# Tuning a minibinder against Csm2

Our target is the CRISPR system Cms protein Csm2, from Enterobacterales.

Target sequence: MTTLDYFKRQLHKPEATFFDDDAQKFAEQLAQYGKKGKPTQLRRFYDQLQQLEQRINGDEEKLALYLPEIRMISAHLAYAKGRELISDEFCQTMQNLIRSINTCQHLKNGRLFFEATLGFLRAIRRD

Starting minibinder: DEEVEELYLEAIEALGVAFAKLGNEELAEKEFSMIIEYYRHYRGDPAFLEFLRRIIEAKRNGDIEAFEEALREFKERYREAEEELRRRQ

Modelled complex:
């Protein structure tokens, strides 16, 4: 499955299930990979994305300026995968999400999807 | 320009893989920051594009020495570019 095409579509115009059923399925997949993806490690990636969204503040000219920083999160993901801190599947999925961000709307929807995923994952791990 | 962005993406991911093998996160973050600045100011420079291609090729070949050499030359070029900008002010 090419998750790049999925994110290109969903970040542009999310279906009703994107932030609910789909995020929950992704969280369930992450939970299956054992100890790769500690909460603090996943939070670092979310914080990087959230901080960029705050600086951009819905301004498409600023998004164009900060686009190289948004893309650089993909390098941080590759580093973490190479250190075995995150799973191959998490790395690839998030890299596809990052590659799909080209507008402020995409950035917001990508962050919200990641936030929903982390919320479901936290609920799963409390058991 | 789209081709330049594709090269940038592939190269920075290759850098992430290479720095993971070297195991120094602080150095990786410093180099990532430098590459963002060079991309922002010099993405049309043929030498920068050649640097990106060398990183990608080094990763494909598993050639750490080629990776380190390309990085060293990139850092020297970035330093030279900074000095040139200061002289123009």

All structures and binding outcomes here are computational predictions, not experimental measurements.

## 1. p.Gly23Glu and p.Arg40Ala

We begin with p.Gly23Glu and p.Arg40Ala, and the result is far inferior to the starting design by the score. Arg40, in the binder's second helix, had a salt bridge to target Glu69 and a hydrogen bond to the target's Leu65 backbone. Alanine offers neither and only grazes target Met72. In the binder's loop, Glu23 loses glycine's faint touch on target Tyr79 and Arg83. The binder sits differently, and either substitution could be responsible.

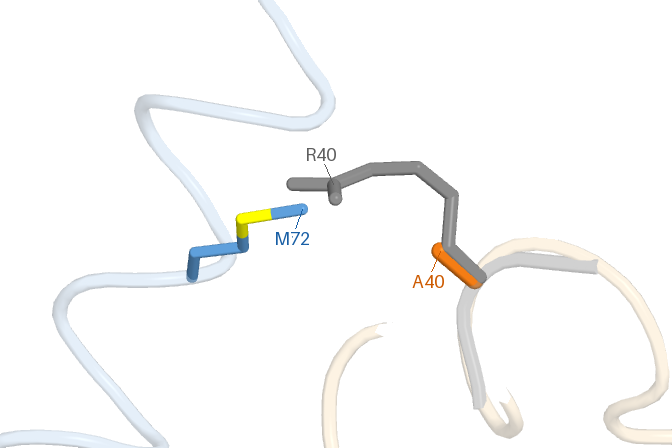
Here is p.Arg40Ala near target Met72, with the old binder laid onto the new pose, the old side chain gray, the new one orange and target residues blue. Throughout, dashed lines are the polar contacts of just the one model drawn; some don't hold up in repeat predictions, and the text doesn't count them.

## 2. p.Ala20Ile and p.Glu25His

With p.Ala20Ile and p.Glu25His, the design is far inferior to the current lead, still our starting sequence. The binder cannot be placed reliably, so we have only the old contacts to reason from. Ala20, in the first helix, nestles against target Tyr79, Gly82 and Arg83, where branched isoleucine may not fit. In the second helix, histidine removes the charge that paired Glu25 with target Arg44.

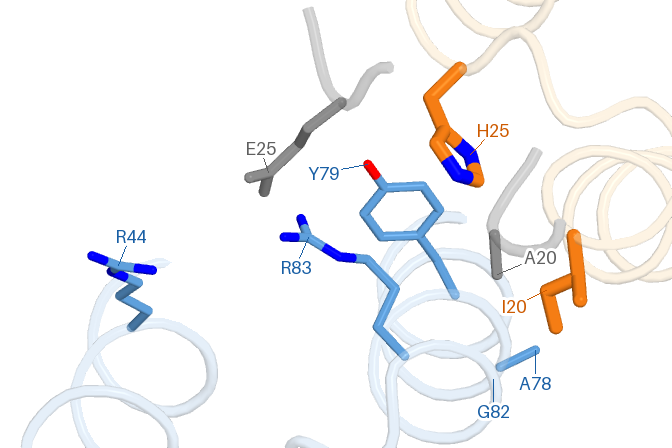
The substitutions p.Ala20Ile and p.Glu25His appear with target Arg44, Tyr79, Gly82 and Arg83.

## 3. p.Glu13Gln, p.Asn24Glu and p.Arg40Lys

Now take p.Glu13Gln, p.Asn24Glu and p.Arg40Lys, which score as far inferior. No dependable pose emerges. Glu13, in the binder's first helix, hydrogen-bonds to target Ser74 and pairs with target Arg99; glutamine keeps its shape but not its charge. Lysine shortens the reach of binder position 40, while Glu24 adds charge to a loop that only skims the target.

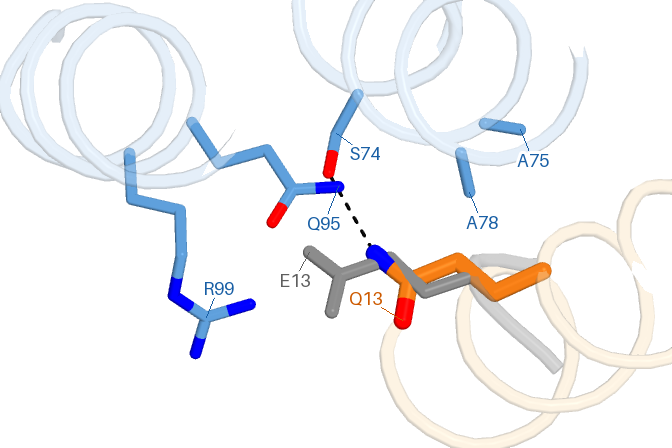
This view shows p.Glu13Gln with target Ser74, Gln95 and Arg99.

## 4. p.Glu13Gln, p.Glu29Asp and p.Arg40Gln

Combining p.Glu13Gln, p.Glu29Asp and p.Arg40Gln gives a far inferior score. The placement is again uncertain. Notice that the two glutamines remove the binder's charged partners for target Arg99 and Glu69. Aspartate may also be too short for the hydrogen bond that Glu29, in the second helix, makes to target His76.

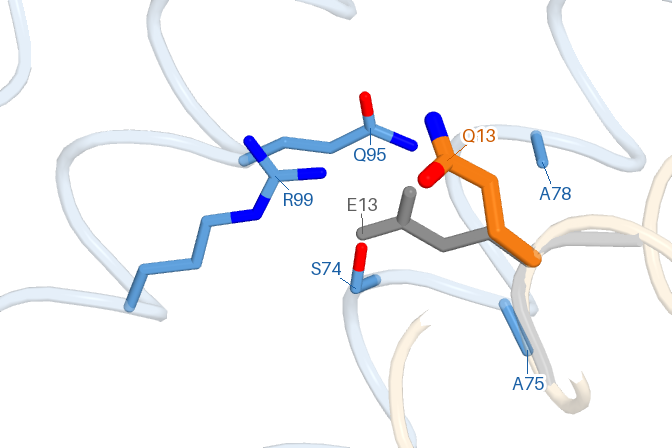
With the variant laid onto the earlier pose, p.Glu13Gln is shown by target Ser74, Gln95 and Arg99.

## 5. p.Glu5Asp, p.Ile12Ala and p.Tyr39Pro

By the score, p.Glu5Asp, p.Ile12Ala and p.Tyr39Pro together are far inferior. The modelled complex is unreliable, and we have three suspects. Binder Ile12 lies against target Arg71, Met72 and Ala75, a space alanine would underfill. Proline removes the ring resting on target Pro68 and may disturb the second helix. Aspartate shortens binder position 5, which formed a salt bridge with target Arg71.

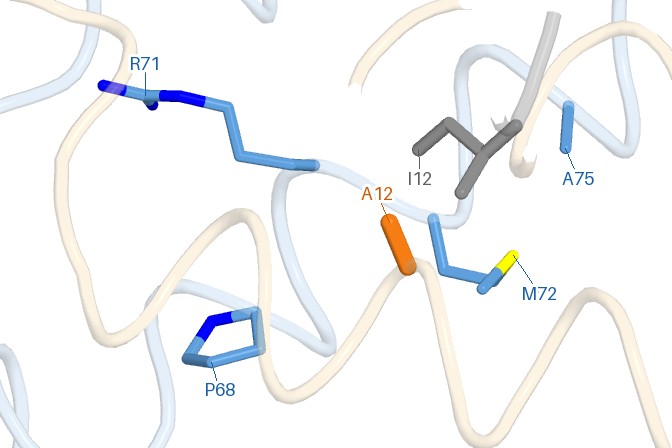
We see p.Ile12Ala with target Pro68, Arg71, Met72 and Ala75, the variant laid onto the earlier pose.

## 6. p.Tyr8Asp and p.Ala28Met

The pair p.Tyr8Asp and p.Ala28Met comes out far inferior to the current lead. Tyr8, in the binder's first helix, covered target Pro68, Arg71 and Met72 and hydrogen-bonded to the Pro68 backbone. Small, charged aspartate keeps no lasting contact there. Binder Glu5 also lets go of target Arg71, and Glu13 of target Ser74. Met28, in the second helix, adds target His76 to alanine's contact with Tyr79, but the lost aromatic anchor probably matters more.

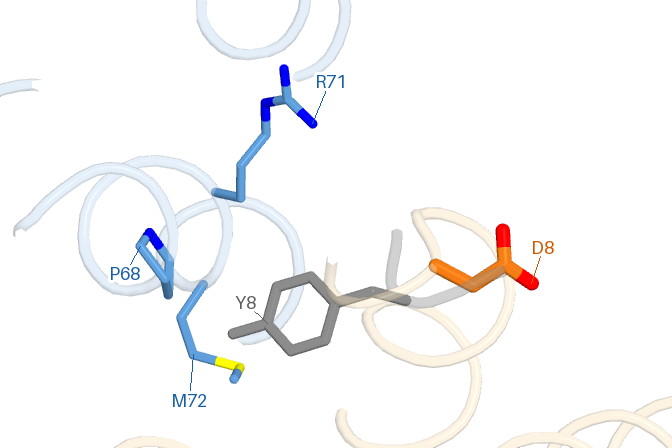
Target Pro68, Arg71 and Met72 are drawn around p.Tyr8Asp.

## 7. p.Leu9Met and p.Ile12Leu

For p.Leu9Met and p.Ile12Leu, the score is essentially level, and the current lead stays. Both first-helix residues remain hydrophobic and keep their target partners: Arg71 and Arg99 for Met9, and Arg71, Met72 and Ala75 for Leu12. Nearby, binder Glu6 takes over the salt bridge to target Arg99, while Glu13 trades target Ser74 for a hydrogen bond to Gln95. These exchanges seem to balance.

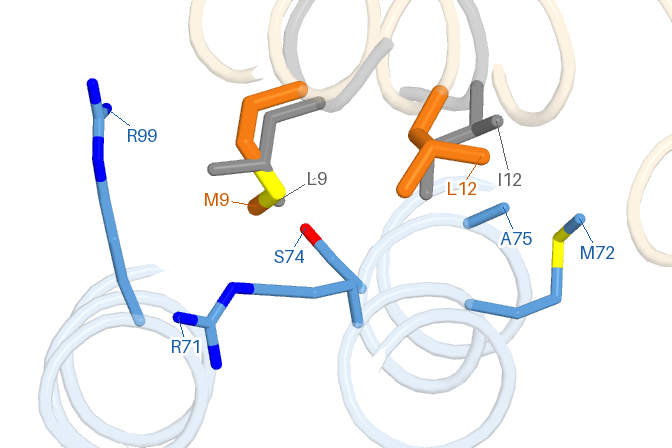
Here p.Leu9Met and p.Ile12Leu appear with target Arg71, Met72, Ala75 and Arg99.

## 8. p.Ile12Glu, p.Ile36Asn and p.Tyr39Phe

Next come p.Ile12Glu, p.Ile36Asn and p.Tyr39Phe, a far inferior combination by the score. The binder finds no convincing position. The two isoleucines, one from each contacting helix, both touched target Met72, and polar replacements would be costly to bury there. Phenylalanine keeps the ring that met target Pro68, so it looks the mildest change, though we cannot isolate it.

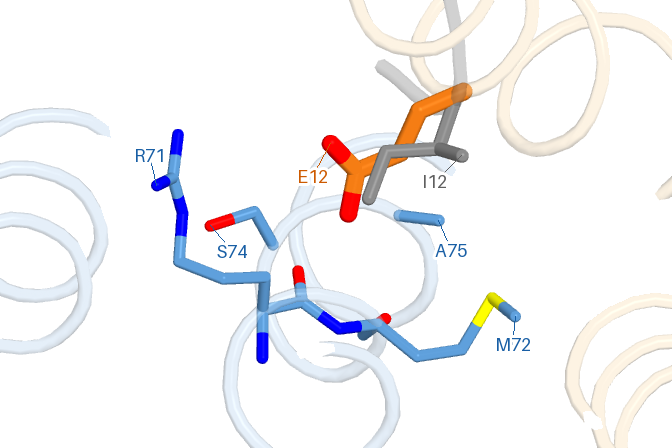
This close-up shows p.Ile12Glu with target Arg71, Met72, Ser74 and Ala75.

## 9. p.Glu13Asp, p.Glu25Asp and p.Arg40Tyr

A design carrying p.Glu13Asp, p.Glu25Asp and p.Arg40Tyr scores as far inferior, with no trustworthy pose. Both acids keep their charge but lose a carbon of reach, which could strain their salt bridges to target Arg99 and Arg44. Tyrosine cannot replace arginine's charge opposite target Glu69. The failure belongs to the set, and need not condemn each member.

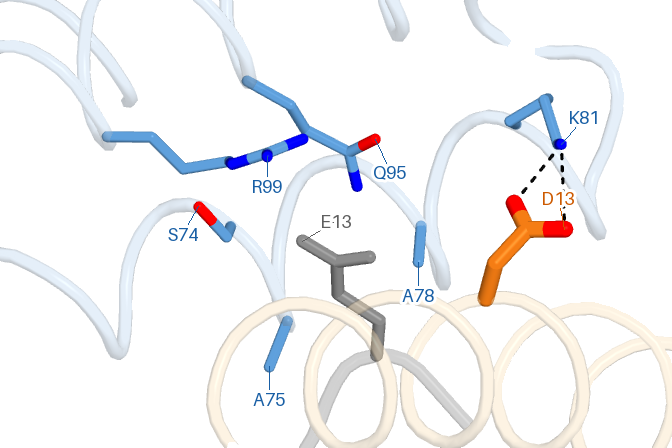
The substitution p.Glu13Asp is drawn with target Ser74, Lys81, Gln95 and Arg99.

## 10. p.Tyr8Gln, p.Asn24Phe and p.Glu25Met

What about p.Tyr8Gln, p.Asn24Phe and p.Glu25Met? They are far inferior by the score, and the placement is uncertain. Glutamine lacks the broad ring that binder Tyr8 laid over target Pro68 and Met72. Methionine cannot form a salt bridge with target Arg44, and Phe24 puts a bulky hydrophobic group in the loop near target Tyr79.

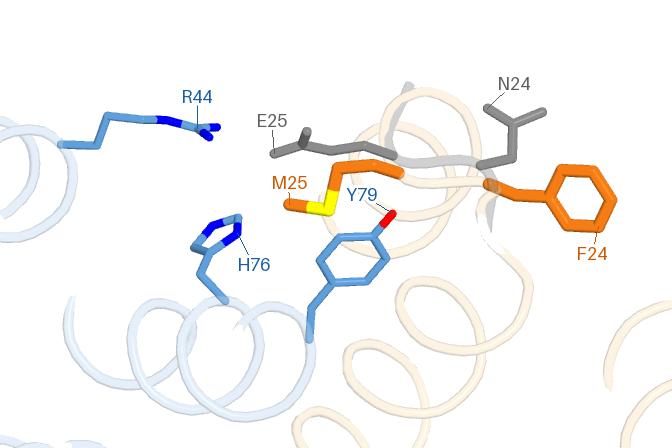
Laid onto the earlier pose, p.Asn24Phe and p.Glu25Met appear with target Arg44, His76 and Tyr79.

## 11. p.Gly23Ala, p.Glu25Met and p.Phe32His

The score places p.Gly23Ala, p.Glu25Met and p.Phe32His far below the current lead. We get no credible complex to inspect. Phe32, in the binder's second helix, sits against target Met72, Ala75 and His76, a patch that may suit polar histidine poorly. Binder position 25 again loses its acid, and alanine may restrict a loop shape that glycine allows.

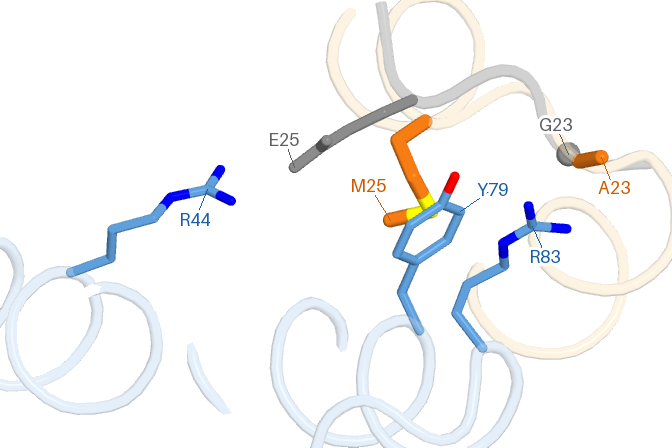
Target Arg44, Tyr79 and Arg83 accompany p.Gly23Ala and p.Glu25Met, with the variant laid onto the earlier pose.

## 12. p.Leu9Gln, p.Val17Ala and p.Ile36Leu

With p.Leu9Gln, p.Val17Ala and p.Ile36Leu, the design is superior by the score, and all three carry forward. Binder Gln9 still lies along target Arg71 and Arg99, and its amide adds a hydrogen bond to target Ser74. Leu36 keeps target Glu69 while exchanging Met72 for Pro68. Ala17, in the first helix, only brushes the target, as valine did.

The gain comes despite losing binder Glu5's salt bridge and Arg40's hydrogen bond. The new bond at position 9 may help, but we cannot divide the credit.

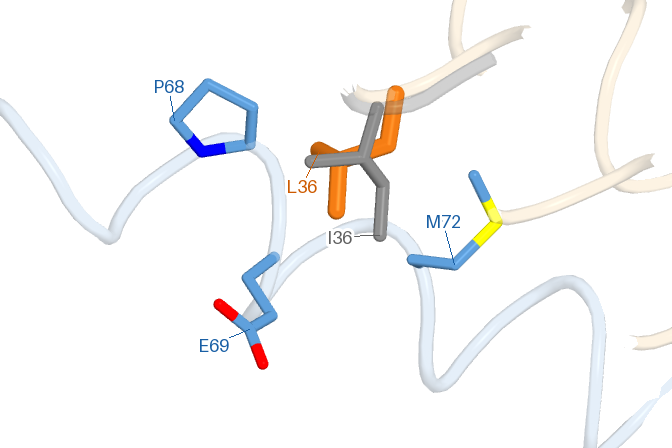
Here is p.Ile36Leu with target Pro68, Glu69 and Met72.

## 13. p.Gly16Leu and p.Gly23Leu

Adding p.Gly16Leu and p.Gly23Leu makes the design far inferior to the current lead, and leaves its placement in doubt. Gly16, in the binder's first helix, lightly touches target Ala75, Ala78 and Tyr79. That may look like space to fill, but the helices probably pass too closely for leucine. The loop may also need its glycine.

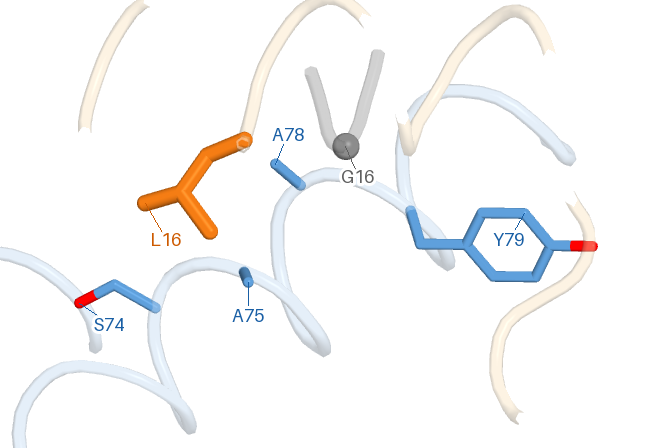
We see p.Gly16Leu with target Ser74, Ala75, Ala78 and Tyr79.

## 14. p.Phe19Leu and p.Glu25Asp

Together, p.Phe19Leu and p.Glu25Asp prove superior by the score and become part of the current lead. Leu19, in the first helix, preserves the contact with target Tyr79. Binder Asp25 keeps the backbone hydrogen bond to that tyrosine, adds another hydrogen bond to it, and switches its salt bridge from target Arg44 to Arg83. Binder Phe32 now reaches the tyrosine too, although Ala20 loses its hydrogen bond to target Arg83.

A closer fit around the tyrosine could explain the gain. Recall that Asp25 also appeared in trial 9, so its companions matter.

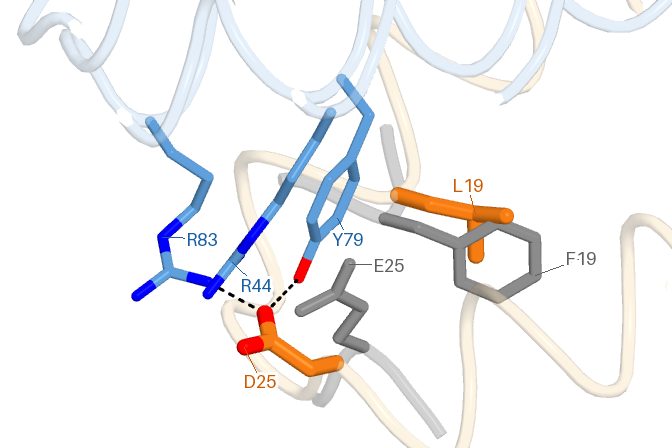
The substitutions p.Phe19Leu and p.Glu25Asp are shown with target Arg44, Tyr79 and Arg83.

## 15. p.Ala28Gln and p.Glu29Asp

The substitutions p.Ala28Gln and p.Glu29Asp yield a far inferior score. Locally, things look attractive: binder Gln28 hydrogen-bonds to target Tyr79 and Arg83, and Asp29 trades target His76 for a salt bridge to Arg83. But the whole binder shifts. Despite some new first-helix contacts, its Tyr8 leaves target Pro68 and Met72, a loss the added polar bonds apparently cannot repay.

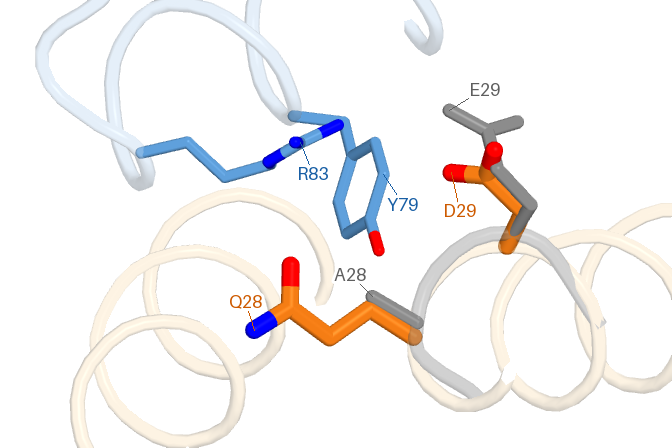
With the old binder laid onto the new pose, p.Ala28Gln and p.Glu29Asp appear by target Tyr79 and Arg83.

## 16. p.Gly16Ala and p.Asp25Glu

When we try p.Gly16Ala and p.Asp25Glu, the result is inferior by the score. Binder Ala16 makes firmer contact with target Ala75, Ala78 and Tyr79. Glu25 returns to target Arg44, giving up Arg83 and the extra bond to Tyr79. Binder Ala20 regains its hydrogen bond, but Ile12 loses target Arg71 and Phe32 loses target Tyr79. The longer acid may fit less well, or the added methyl may nudge the helices apart.

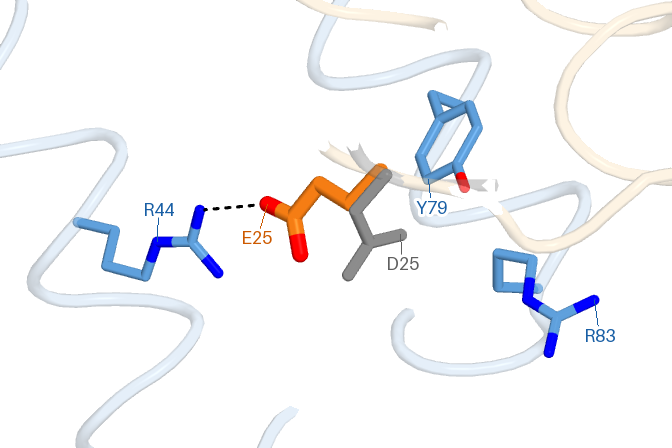
This view shows p.Asp25Glu with target Arg44, Tyr79 and Arg83.

## 17. p.Phe32Met and p.Ile55Val

The design with p.Phe32Met and p.Ile55Val is superior by the score, and we keep both. Binder Met32 meets the same target residues as phenylalanine: Met72, Ala75, His76 and Tyr79. Position 55, in the third helix, has no persistent target contact before or after. Flexible methionine may settle more comfortably, but the contacts do not explain the gain.

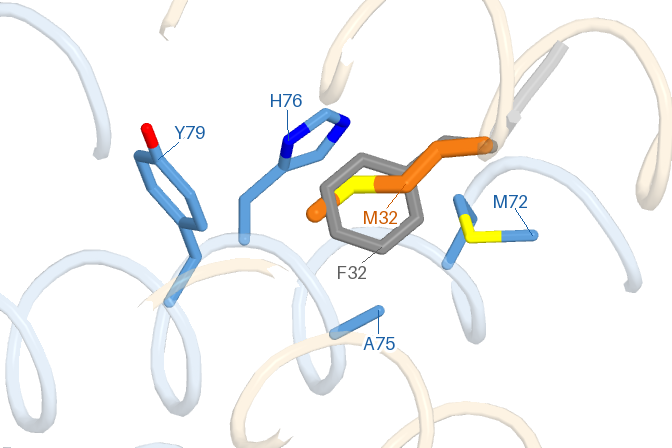
Target Met72, Ala75, His76 and Tyr79 are drawn with p.Phe32Met.

## What Csm2 asks of a binder

Our best design comes from trial 17 and carries p.Leu9Gln, p.Val17Ala, p.Phe19Leu, p.Glu25Asp, p.Phe32Met, p.Ile36Leu and p.Ile55Val. It is far superior to the start by the score, with a confidently predicted interface.

Final sequence: DEEVEELYQEAIEALGAALAKLGNDELAEKEMSMILEYYRHYRGDPAFLEFLRRVIEAKRNGDIEAFEEALREFKERYREAEEELRRRQ

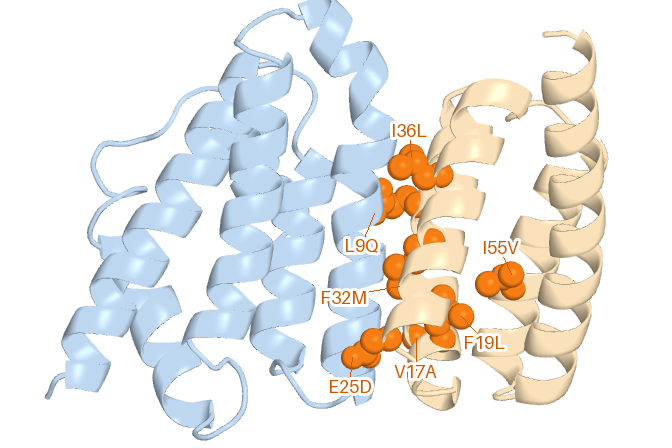
The whole final complex shows the target in pale blue and the binder in pale orange, with side chains that differ from the start as orange spheres.

So what do the predictions favor? They favor two helices covering the target's Pro68, Met72, Ala75 and Tyr79. On the binder, that means tyrosine at 8, isoleucine or leucine at 12, and hydrophobic side chains at 19, 32 and 36, with Tyr39 beside target Pro68. Around that core, they favor Gln9 for target Ser74, Glu13 for target Arg99, and the short Asp25 for target Tyr79 and Arg83.

They also favor staying small, with glycine at binder positions 16 and 23 and alanine at 20 and 28. Remember that every trial changed several residues, so these individual preferences are inferences. With that caution, avoid bulk at the close approaches, polar replacements in the hydrophobic core, and new bonds that come at the price of pulling the binder's Tyr8 from its seat.